# Changing an antibody Fv against a bacterial monooxygenase

The target is antibiotic biosynthesis monooxygenase from a Rhodospirillaceae bacterium.

Target sequence: MQAAIATLTAKEGAVDDLLAVGQEMAAAVNANEPGCLSYEVFKGEEANTIVFVERYENEAATEAHRNSDHFKTIGARMGPFMAARPAVLRLSDE

Starting heavy and light chains, each numbered sequentially: VH: EVQLQQSGVELVRAGSSVKMSCKASGYDVTDYEMNWVKQRPGQGLEWIGYNFDGFGYITYNEKFKGKTTLTVDKSSNTAYMQLRSLTSEDSAVYFCARSDFESPGNEFDYWGQGTTLTVSS VL: DIQMTQIPSSLSASLGDRVSISCRASQDIKNNLNWYQQKPDGTIKLLIYFADDLASGVPSRFSGSGSGTDYSLTISNLEQEDIATYFCQQAYGRSYTFGGGTKLEIK

Predicted starting complex, target first:
Amino acid sequence: MQAAIATLTAKEGAVDDLLAVGQEMAAAVNANEPGCLSYEVFKGEEANTIVFVERYENEAATEAHRNSDHFKTIGARMGPFMAARPAVLRLSDE
Amino acid sequence: EVQLQQSGVELVRAGSSVKMSCKASGYDVTDYEMNWVKQRPGQGLEWIGYNFDGFGYITYNEKFKGKTTLTVDKSSNTAYMQLRSLTSEDSAVYFCARSDFESPGNEFDYWGQGTTLTVSS
Amino acid sequence: DIQMTQIPSSLSASLGDRVSISCRASQDIKNNLNWYQQKPDGTIKLLIYFADDLASGVPSRFSGSGSGTDYSLTISNLEQEDIATYFCQQAYGRSYTFGGGTKLEIK
């Protein structure tokens, strides 16, 4: 099993817009990625952040997420609201 | 078979601008960040910034903000860096280098061969 | 910006030797420390990432260690092909910075 914790930092005043796009991503992932065990988005403790908590059954499922059409199309709508690159912590039970 | 092929030697006059290229092969240039690095003789390496075209975010080193513009052309799988208002201080070798925001070290895993820029008065 | 102090600036050693290069950050960089090799022809490649992970295709005689602010690159059993300049890089901050480099020569 693989997991990721991805923190995105929004531009000033844009955290709610970024969260909304993130919620669209979560909906698309949960609907279209059978190898994704859970995909949830939250507002972070730090100001202007959102946090994705993601679980995948294996490396192939993780790769399928990144290569999916919805990841690319919805991801492209995040950039206007982002202040910095995502901070990603990758986890594995192996 | 990831490769980054940079444009050739550039000789330009002070005050003009230049646009150099970094053509990616073996992967889609929009799926990864493209970094740019400056190396002047005897001064080591200096990070300029990156562009992640897939999400549409760009970050510049503050030192190069206003000096540089980073772009990507998906149809040719090529990243570009434009430098404006050139001076002799811009004479250097410039590298492109790929990174992945999901990699634990944010490391530059593949590098172009470098483009030598010479700015003449 | 996070300052990276790399020591030594140059190093001369014999084939078969073991050498170490030191890199110190001005603050804790949480192992976000990478090492690169620049060959005499100017080409650059990744050696070590995330303090101690070996990059694909890199010989095991290269190793990284350290944490917090202090990191090192060790090259065991030096070979002729190891003639190069070595750079550390932090990729923790908003702006990435490199050490000043270490030019390695084989005598």
């Amino acid at each position: 099993m693989q997991a990721a914790i991805a923190t995105l930092t929004a531009k000033e005043g844009a955290v709610d817009d970024l969260l909304a796009v993130g919620q669209e991503m979560a909906a698309a992932v949960n609907a279209n990625e059978p190898g994704c065990l859970s995909y949830e988005v939250f507002k972070g403790e730090e100001a202007n952040t959102i946090v994705f908590v993601e679980r995948y059954e294996n490396e192939a499922a993780t790769e399928a997420h990144r290569n999916s059409d919805h990841f690319k199309t919805i991801g492209a709508r995040m950039g206007p609201f982002m202040a910095a690159r995502p901070a990603v912590l990758r986890l594995s039970d192996e | 078979e990831v490769q980054l092929q940079q444009s050739g030697v550039e000789l330009v006059r002070a005050g003009s601008s230049v646009k150099m290229s970094c053509k990616a092969s073996g992967y889609d240039v929009t799926d990864y960040e493209m970094n740019w690095v400056k190396q002047r003789p005897g001064q080591g390496l200096e990070w300029i910034g990156y562009n992640f075209d897939g999400f549409g975010y760009i970050t510049y080193n503050e030192k190069f903000k206003g000096k540089t513009t980073l772009t990507v052309d998906k149809s040719s799988n090529t990243a570009y860096m434009q430098l404006r208002s050139l001076t002799s201080e811009d004479s250097a070798v410039y590298f492109c280098a790929r990174s992945d925001f999901e990699s634990p070290g944010n490391e530059f895993d593949y590098w172009g061969q470098g483009t030598t820029l010479t700015v003449s008065s | 910006d996070i300052q990276m102090t790399q020591i030594p600036s140059s190093l001369s050693a014999s084939l078969g030797d073991r050498v170490s290069i030191s890199c110190r950050a001005s603050q804790d960089i949480k192992n976000n420390l990478n090492w690169y090799q620049q060959k005499p022809d100017g080409t650059i490649k990744l050696l070590i990432y995330f303090a101690d992970d070996l990059a694909s295709g890199v010989p095991s005689r290269f190793s990284g260690s350290g944490s917090g602010t202090d990191y090192s690159l060790t090259i065991s059993n030096l070979e002729q092909e190891d003639i190069a300049t070595y750079f550390c890089q932090q990729a923790y901050g908003r702006s990435y910075t490199f050490g000043g480099g270490t030019k390695l020569e084989i005598k």

Every structure and outcome here comes from computer prediction, not laboratory measurement.

## Heavy CDR-H2 and the target stretch from A76 to P86

Does heavy G56→N undermine what the starting design already does well? No, it is predicted to build on it. Glycine only grazes target G79, whereas asparagine hydrogen-bonds to the backbone of target A76, a plausible source of the gain. Nearby, heavy F55 picks up target M78, and heavy Y57 trades target P86 for packing and a hydrogen bond at A83. Light Y96 loses its hydrogen bond to target R85. This mutant becomes the parent sequence.

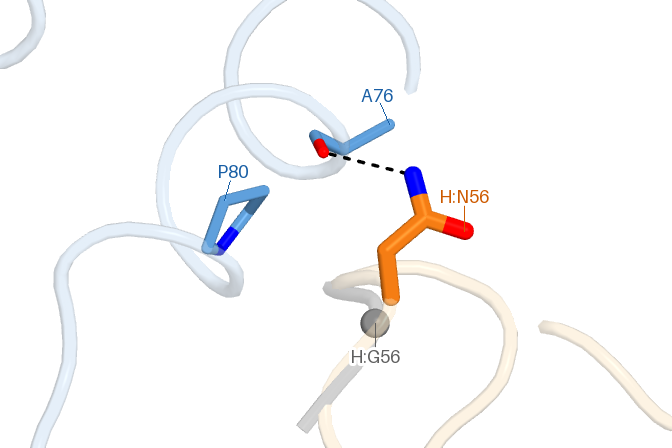
Heavy G56→N beside target A76 and P80, with the old side chain gray, the new one orange and target residues blue. Only one of the repeated predictions is pictured each time, with dashes for its possible hydrogen bonds; the discussion ignores those that don't recur across predictions.

Should heavy Y57→M with heavy N106→Q be avoided? Yes, predicted binding drops. Methionine still lies against target G79, M82 and A84 and reaches R85, but gives up tyrosine's packing on A83 and its hydrogen bonds to the target backbone. Heavy G54 and F55 also lose contact with target A76 and M78, respectively. Glutamine meets target R85 much as asparagine does, so the missing aromatic ring may be the cost, though neither change is tested alone. The parent sequence stays.

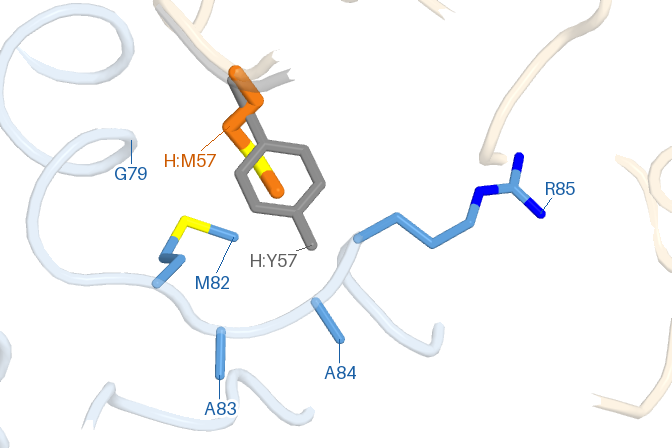
Heavy Y57→M beside target G79, M82, A83, A84 and R85.

Do heavy F52→L and Y57→F together weaken or strengthen the grip on the target? They strengthen the modelled grip. Leucine brushes target P86, where the old side chain has no lasting contact. Heavy F57 covers target G79 and M82 through R85 without tyrosine's hydrogen bonds, suggesting that this loop needs the ring more than the hydroxyl. Heavy F55 also gains target P86, and heavy F101 gains target R66. The credit belongs to the pair, and both changes join the parent sequence.

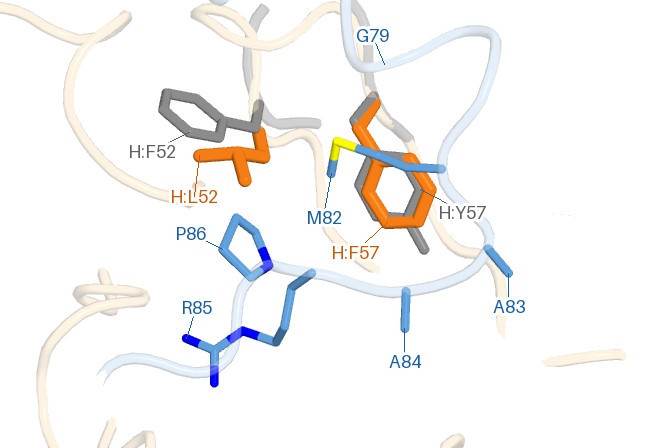
Heavy Y57→F and F52→L beside target G79 and M82 through P86.

## Around target R66 and R85

Do heavy D31→L, heavy E107→A and light S95→P together reduce affinity? Yes, predicted affinity decreases. Leucine keeps the backbone hydrogen bond to target R66 and adds packing against F71 and K72, while heavy Y32 settles against target R66. The other two positions have no stable target contact before or after. The contacts do not explain the loss, and the mutant is set aside.

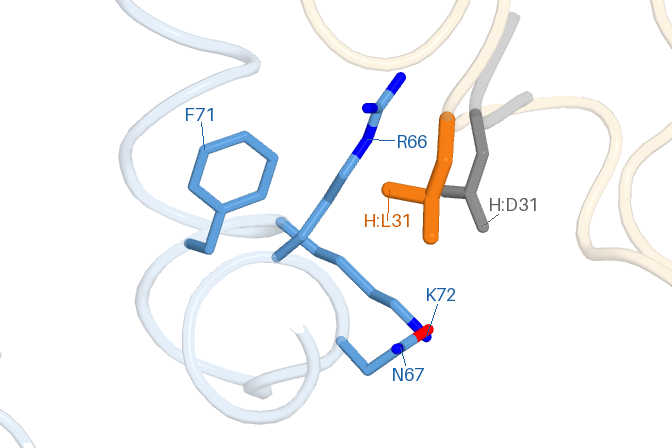
Heavy D31→L beside target R66, N67, F71 and K72.

Before light Y96→F goes on the order sheet, does it hurt binding? No, it is predicted to be essentially neutral. Removing the hydroxyl turns a glancing contact with target R85 into packing, while heavy F101 loses target R66. These shifts may offset each other. The parent sequence keeps its tyrosine.

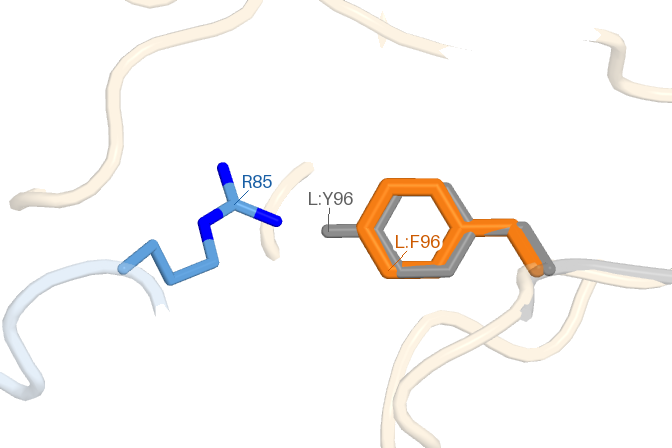
Light Y96→F beside target R85.

Do heavy L52→Y, D100→E and F101→L undermine what the parent sequence does well? Yes, computed binding falls sharply. Glutamate keeps the backbone hydrogen bond to target R85 but loses aspartate's salt bridge to R66, despite having the same charge. Heavy L101 contacts target R85 and P86 but no longer R66. Heavy Y52 loses the faint touch on target P86, and neighbouring heavy G54 and F55 give up contacts with target A76, M78 and M82. A looser fit in both regions could explain the drop, with no single change proven responsible. None is kept.

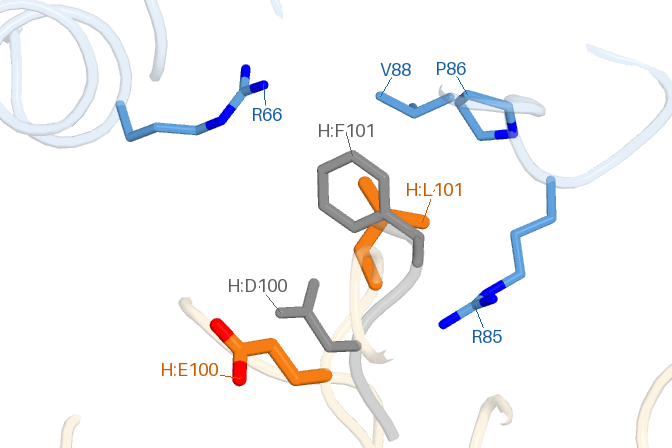
Heavy F101→L and D100→E beside target R66, R85, P86 and V88.

Should light R94→E be avoided? Not necessarily; it is neutral in the prediction. Neither side chain holds a contact with the target, which probably explains why even a charge reversal matters so little. The parent sequence is unchanged.

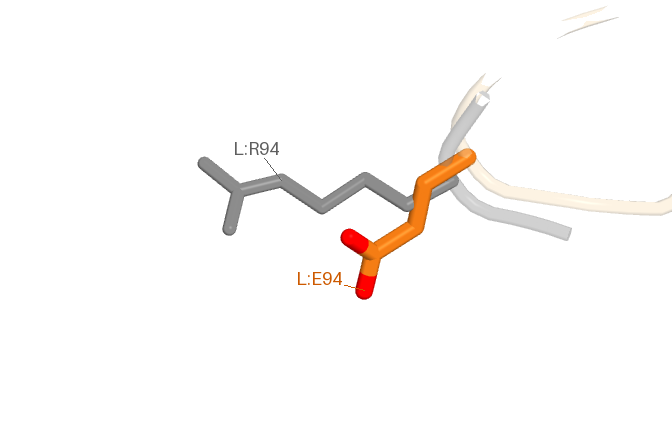
Light R94→E, with no target residue close enough to draw.

## The heavy-chain loops at the target's helices

Does heavy F55→D weaken or strengthen the grip? It greatly weakens the predicted grip. Phenylalanine nestles among target F71, G75, M78, M82 and P86, while its backbone hydrogen-bonds to that of G79. With aspartate, the binder cannot be placed reliably on the target. A short, charged side chain probably suits this nonpolar patch poorly, since burying a charge costs it its surrounding water. Heavy F55 stays.

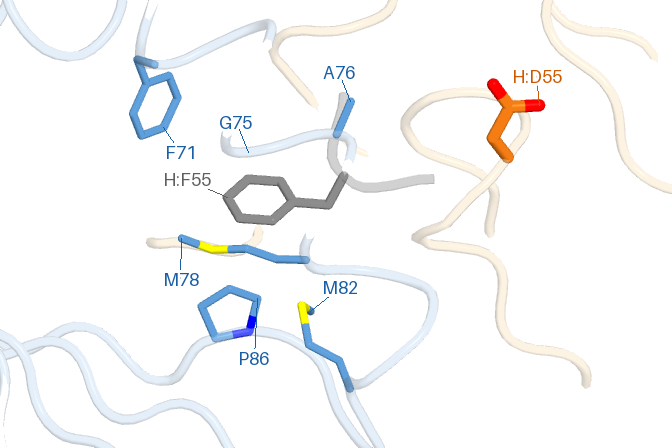
Heavy F55→D, laid onto the parent's pose, beside target F71, G75, A76, M78, M82 and P86.

Does heavy D31→L alone reduce affinity? No, predicted affinity seems steady. Its hydrogen bond to target R66 uses the backbone and survives the swap. Leucine adds packing against target R66, F71 and K72, and heavy Y32 gains target R66, yet more contact brings no clear benefit. The earlier loss with this change therefore seems to involve heavy E107→A, light S95→P or the combination. This mutant is not carried forward.

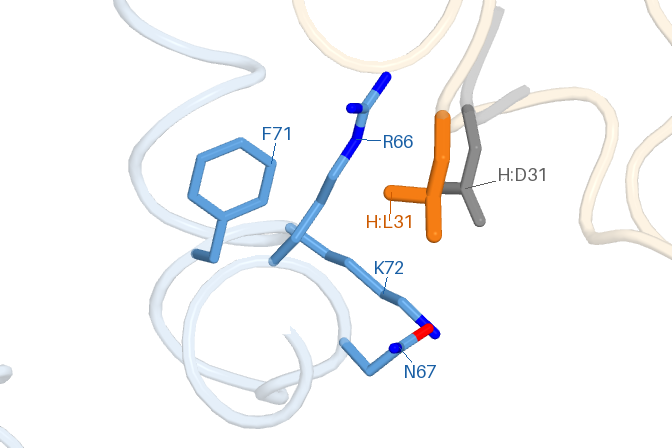
Heavy D31→L beside target R66, N67, F71 and K72.

Before heavy D31→E, N56→G and F101→Y are ordered together, do they hurt binding? Yes, modelled binding suffers badly. Glutamate adds a salt bridge to target K72, and tyrosine keeps target P86 while exchanging R66 for V88. Glycine removes the hydrogen bond to target A76, leaving only slight contact. That reversal of an earlier gain is a reasonable suspect, although this mutant does not isolate it. The parent sequence stands.

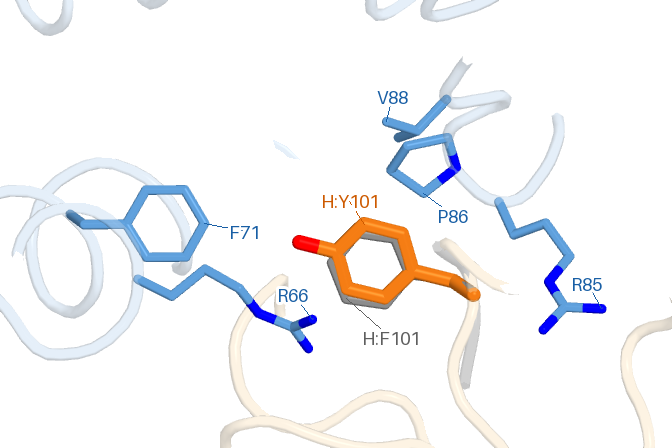
Heavy F101→Y beside target R66, F71, R85, P86 and V88.

Do heavy F55→Y, F57→Y and S99→K undermine the parent sequence's strengths? Yes, severely, according to the prediction. No dependable arrangement of the complex emerges, so the new contacts are unknown. Heavy Y55 may push a hydroxyl into the nonpolar patch, and lysine puts a long, positive side chain where serine skims target R85. Either could be costly, whereas heavy Y57 is accommodated in earlier designs. All three changes are dropped.

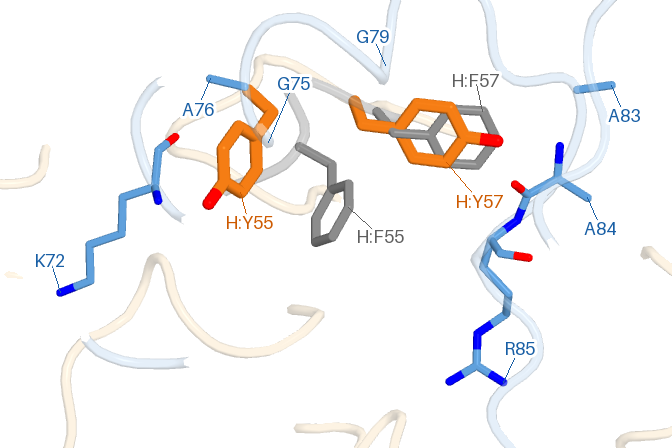
Heavy F55→Y and F57→Y, laid onto the parent's pose, beside target K72, G75, A76, G79 and A83 through R85.

Should the combination of heavy D28→S, D31→I and D100→N be avoided? Yes, predicted binding drops steeply. Serine loses a marginal contact with target K72, and isoleucine preserves the backbone hydrogen bond to target R66. Asparagine has roughly aspartate's shape without its charge, and the salt bridge to target R66 fades to a light touch. Heavy F101 loses that arginine too. The broken charge pair is a likely contributor, though three acids disappear at once. The parent sequence is retained.

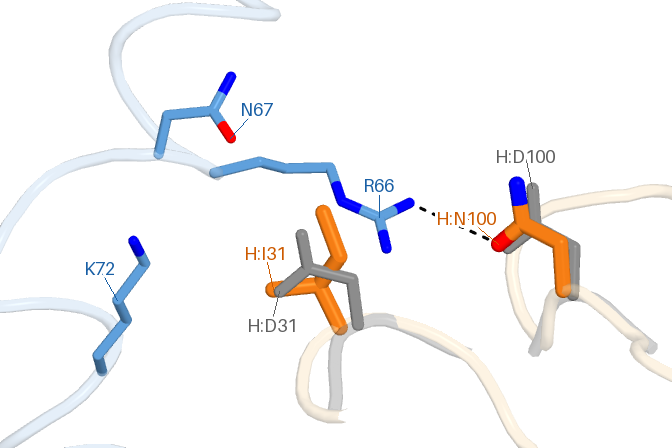
Heavy D31→I and D100→N beside target R66, N67 and K72.

Does heavy F55→S loosen or tighten the binder's hold? It is expected to loosen it drastically. The ring that fills the patch around target F71, M78 and M82 is gone, and the prediction finds no convincing placement for the binder. Serine is uncharged, so aspartate's charge is unlikely to be the whole problem at this position. Both results point to a need for hydrophobic bulk, and phenylalanine stays.

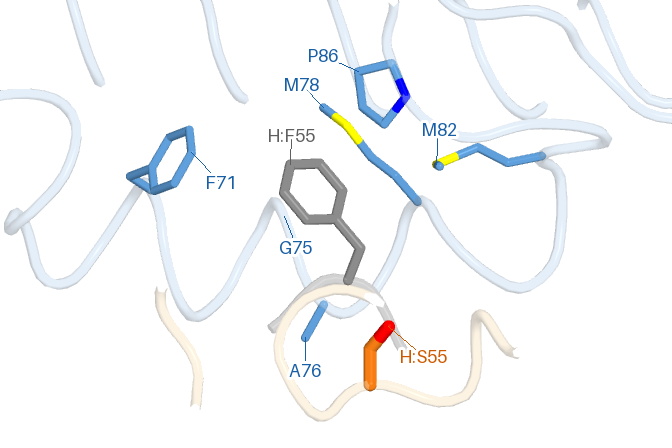
Heavy F55→S, laid onto the parent's pose, beside target F71, G75, A76, M78, M82 and P86.

Do heavy D31→L, G54→V and F101→Y together reduce affinity? No, predicted affinity increases. Leucine adds packing against target R66 and K72. Valine retains glycine's backbone hydrogen bond to target A76 and supplies a side chain that rests on F71 and K72. Tyrosine keeps target R66 and P86 while extending to V88, and heavy N56 now presses against target A76.

Broader packing around preserved hydrogen bonds plausibly explains the gain. Valine is tempting to credit, since heavy D31→L is neutral alone and heavy F101→Y also appears in a losing mutant, but it is never tested separately. All three changes enter the parent sequence.

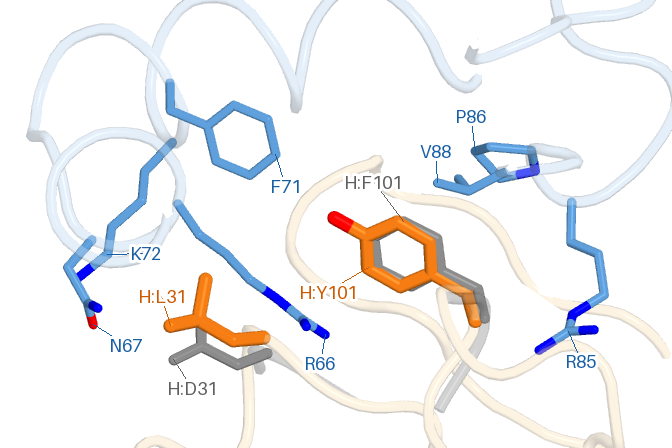
Heavy F101→Y and D31→L beside target R66, F71, K72, P86 and V88.

## The light chain and the rim of the interface

Before heavy S99→A and light Y96→F go on the order sheet, do they hurt binding? No, the computed effect is essentially neutral. Alanine comes just within reach of target R85, which either ring at light position 96 only grazes. Heavy F57 gains packing on target G79, while heavy D100 loses its backbone hydrogen bond to target R85. These small adjustments seem to balance, and neither change is adopted.

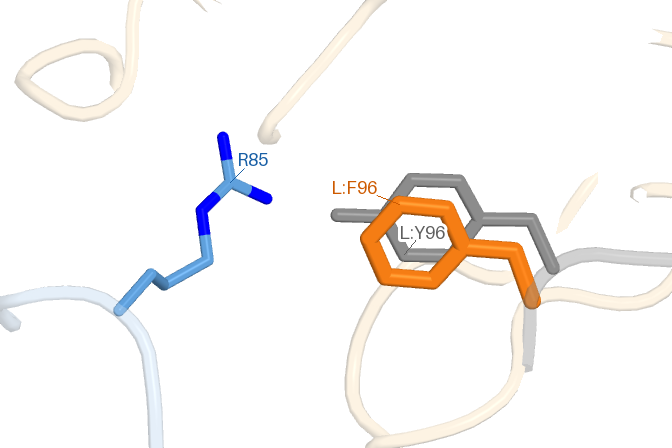
Light Y96→F beside target R85.

Do light D53→R and Y92→D undermine what the parent sequence does well? No, the mutant is predicted to keep pace. These positions, in CDR-L2 and CDR-L3, make no lasting target contact in either form, so their new charges probably have little to act on. The parent sequence remains.

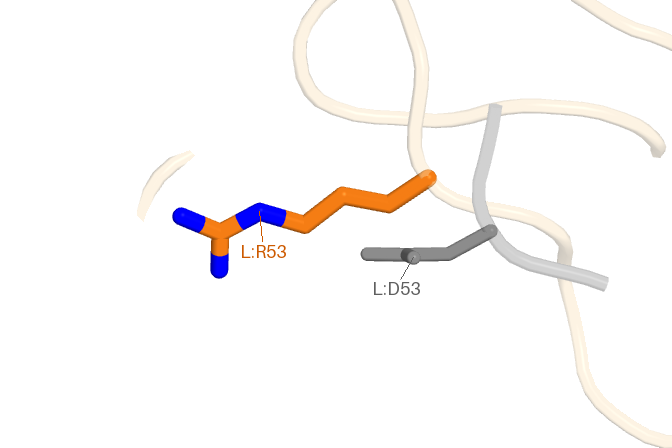
Light D53→R, with no target residue close enough to draw.

Should light Y92→D alone be avoided? Not necessarily; predicted binding is about the same. Neither tyrosine nor aspartate engages the target steadily. This also suggests that the preceding pair does not hide two large, opposing effects. The change is not kept.

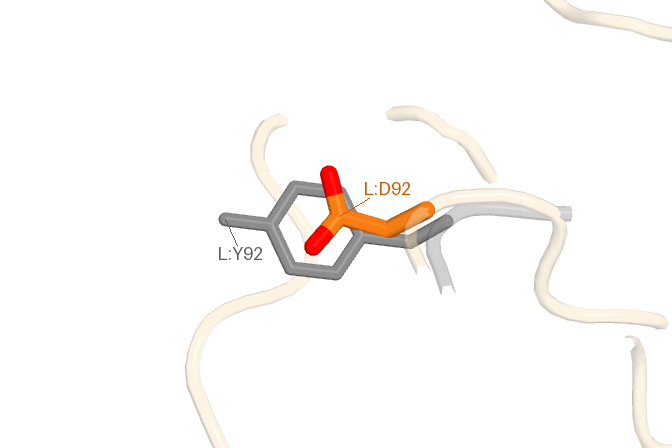
Light Y92→D, with no target residue close enough to draw.

## The whole interface

The best design overall carries heavy D31→L, F52→L, G54→V, G56→N, Y57→F and F101→Y, with the light chain unchanged. It is predicted to bind far better than the starting design, and its interface is modelled with confidence.

Final sequences: VH: EVQLQQSGVELVRAGSSVKMSCKASGYDVTLYEMNWVKQRPGQGLEWIGYNLDVFNFITYNEKFKGKTTLTVDKSSNTAYMQLRSLTSEDSAVYFCARSDYESPGNEFDYWGQGTTLTVSS VL: DIQMTQIPSSLSASLGDRVSISCRASQDIKNNLNWYQQKPDGTIKLLIYFADDLASGVPSRFSGSGSGTDYSLTISNLEQEDIATYFCQQAYGRSYTFGGGTKLEIK

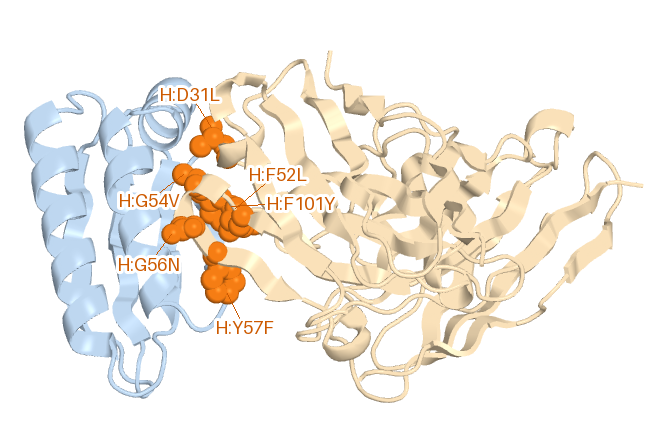
The whole final complex, with the target pale blue, the binder pale orange and side chains that differ from the start as orange spheres.

The predictions favor a binder led by its heavy chain, with a large hydrophobic side chain, heavy F55, seated among target F71, G75, M78, M82 and P86. Around it, they favor heavy N56 beside target A76, the only change that helps in isolation, and an aromatic ring at heavy position 57 over target M82 to A84. Nonpolar heavy L31, L52 and V54 and aromatic heavy Y101 are favored as parts of combinations.

They also favor acidic partners for the target's positive side chains. In the final model, heavy D100 and E102 pair with target R66, heavy E102 also with target R90, heavy E33 with target R85, and heavy D28 with target K72. Heavy Y50 and N106 help enclose target R85.

Above all, the predictions argue against small polar or charged residues at heavy position 55. Combined changes also advise caution over altering the length or charge of heavy D100, returning heavy N56 to glycine, or introducing heavy Y55, M57 or K99. The light-chain changes tried at positions 53, 92, 94 and 96 make little predicted difference. The favored design keeps the hydrophobic patch filled and the target's arginines paired, then extends the packing around them.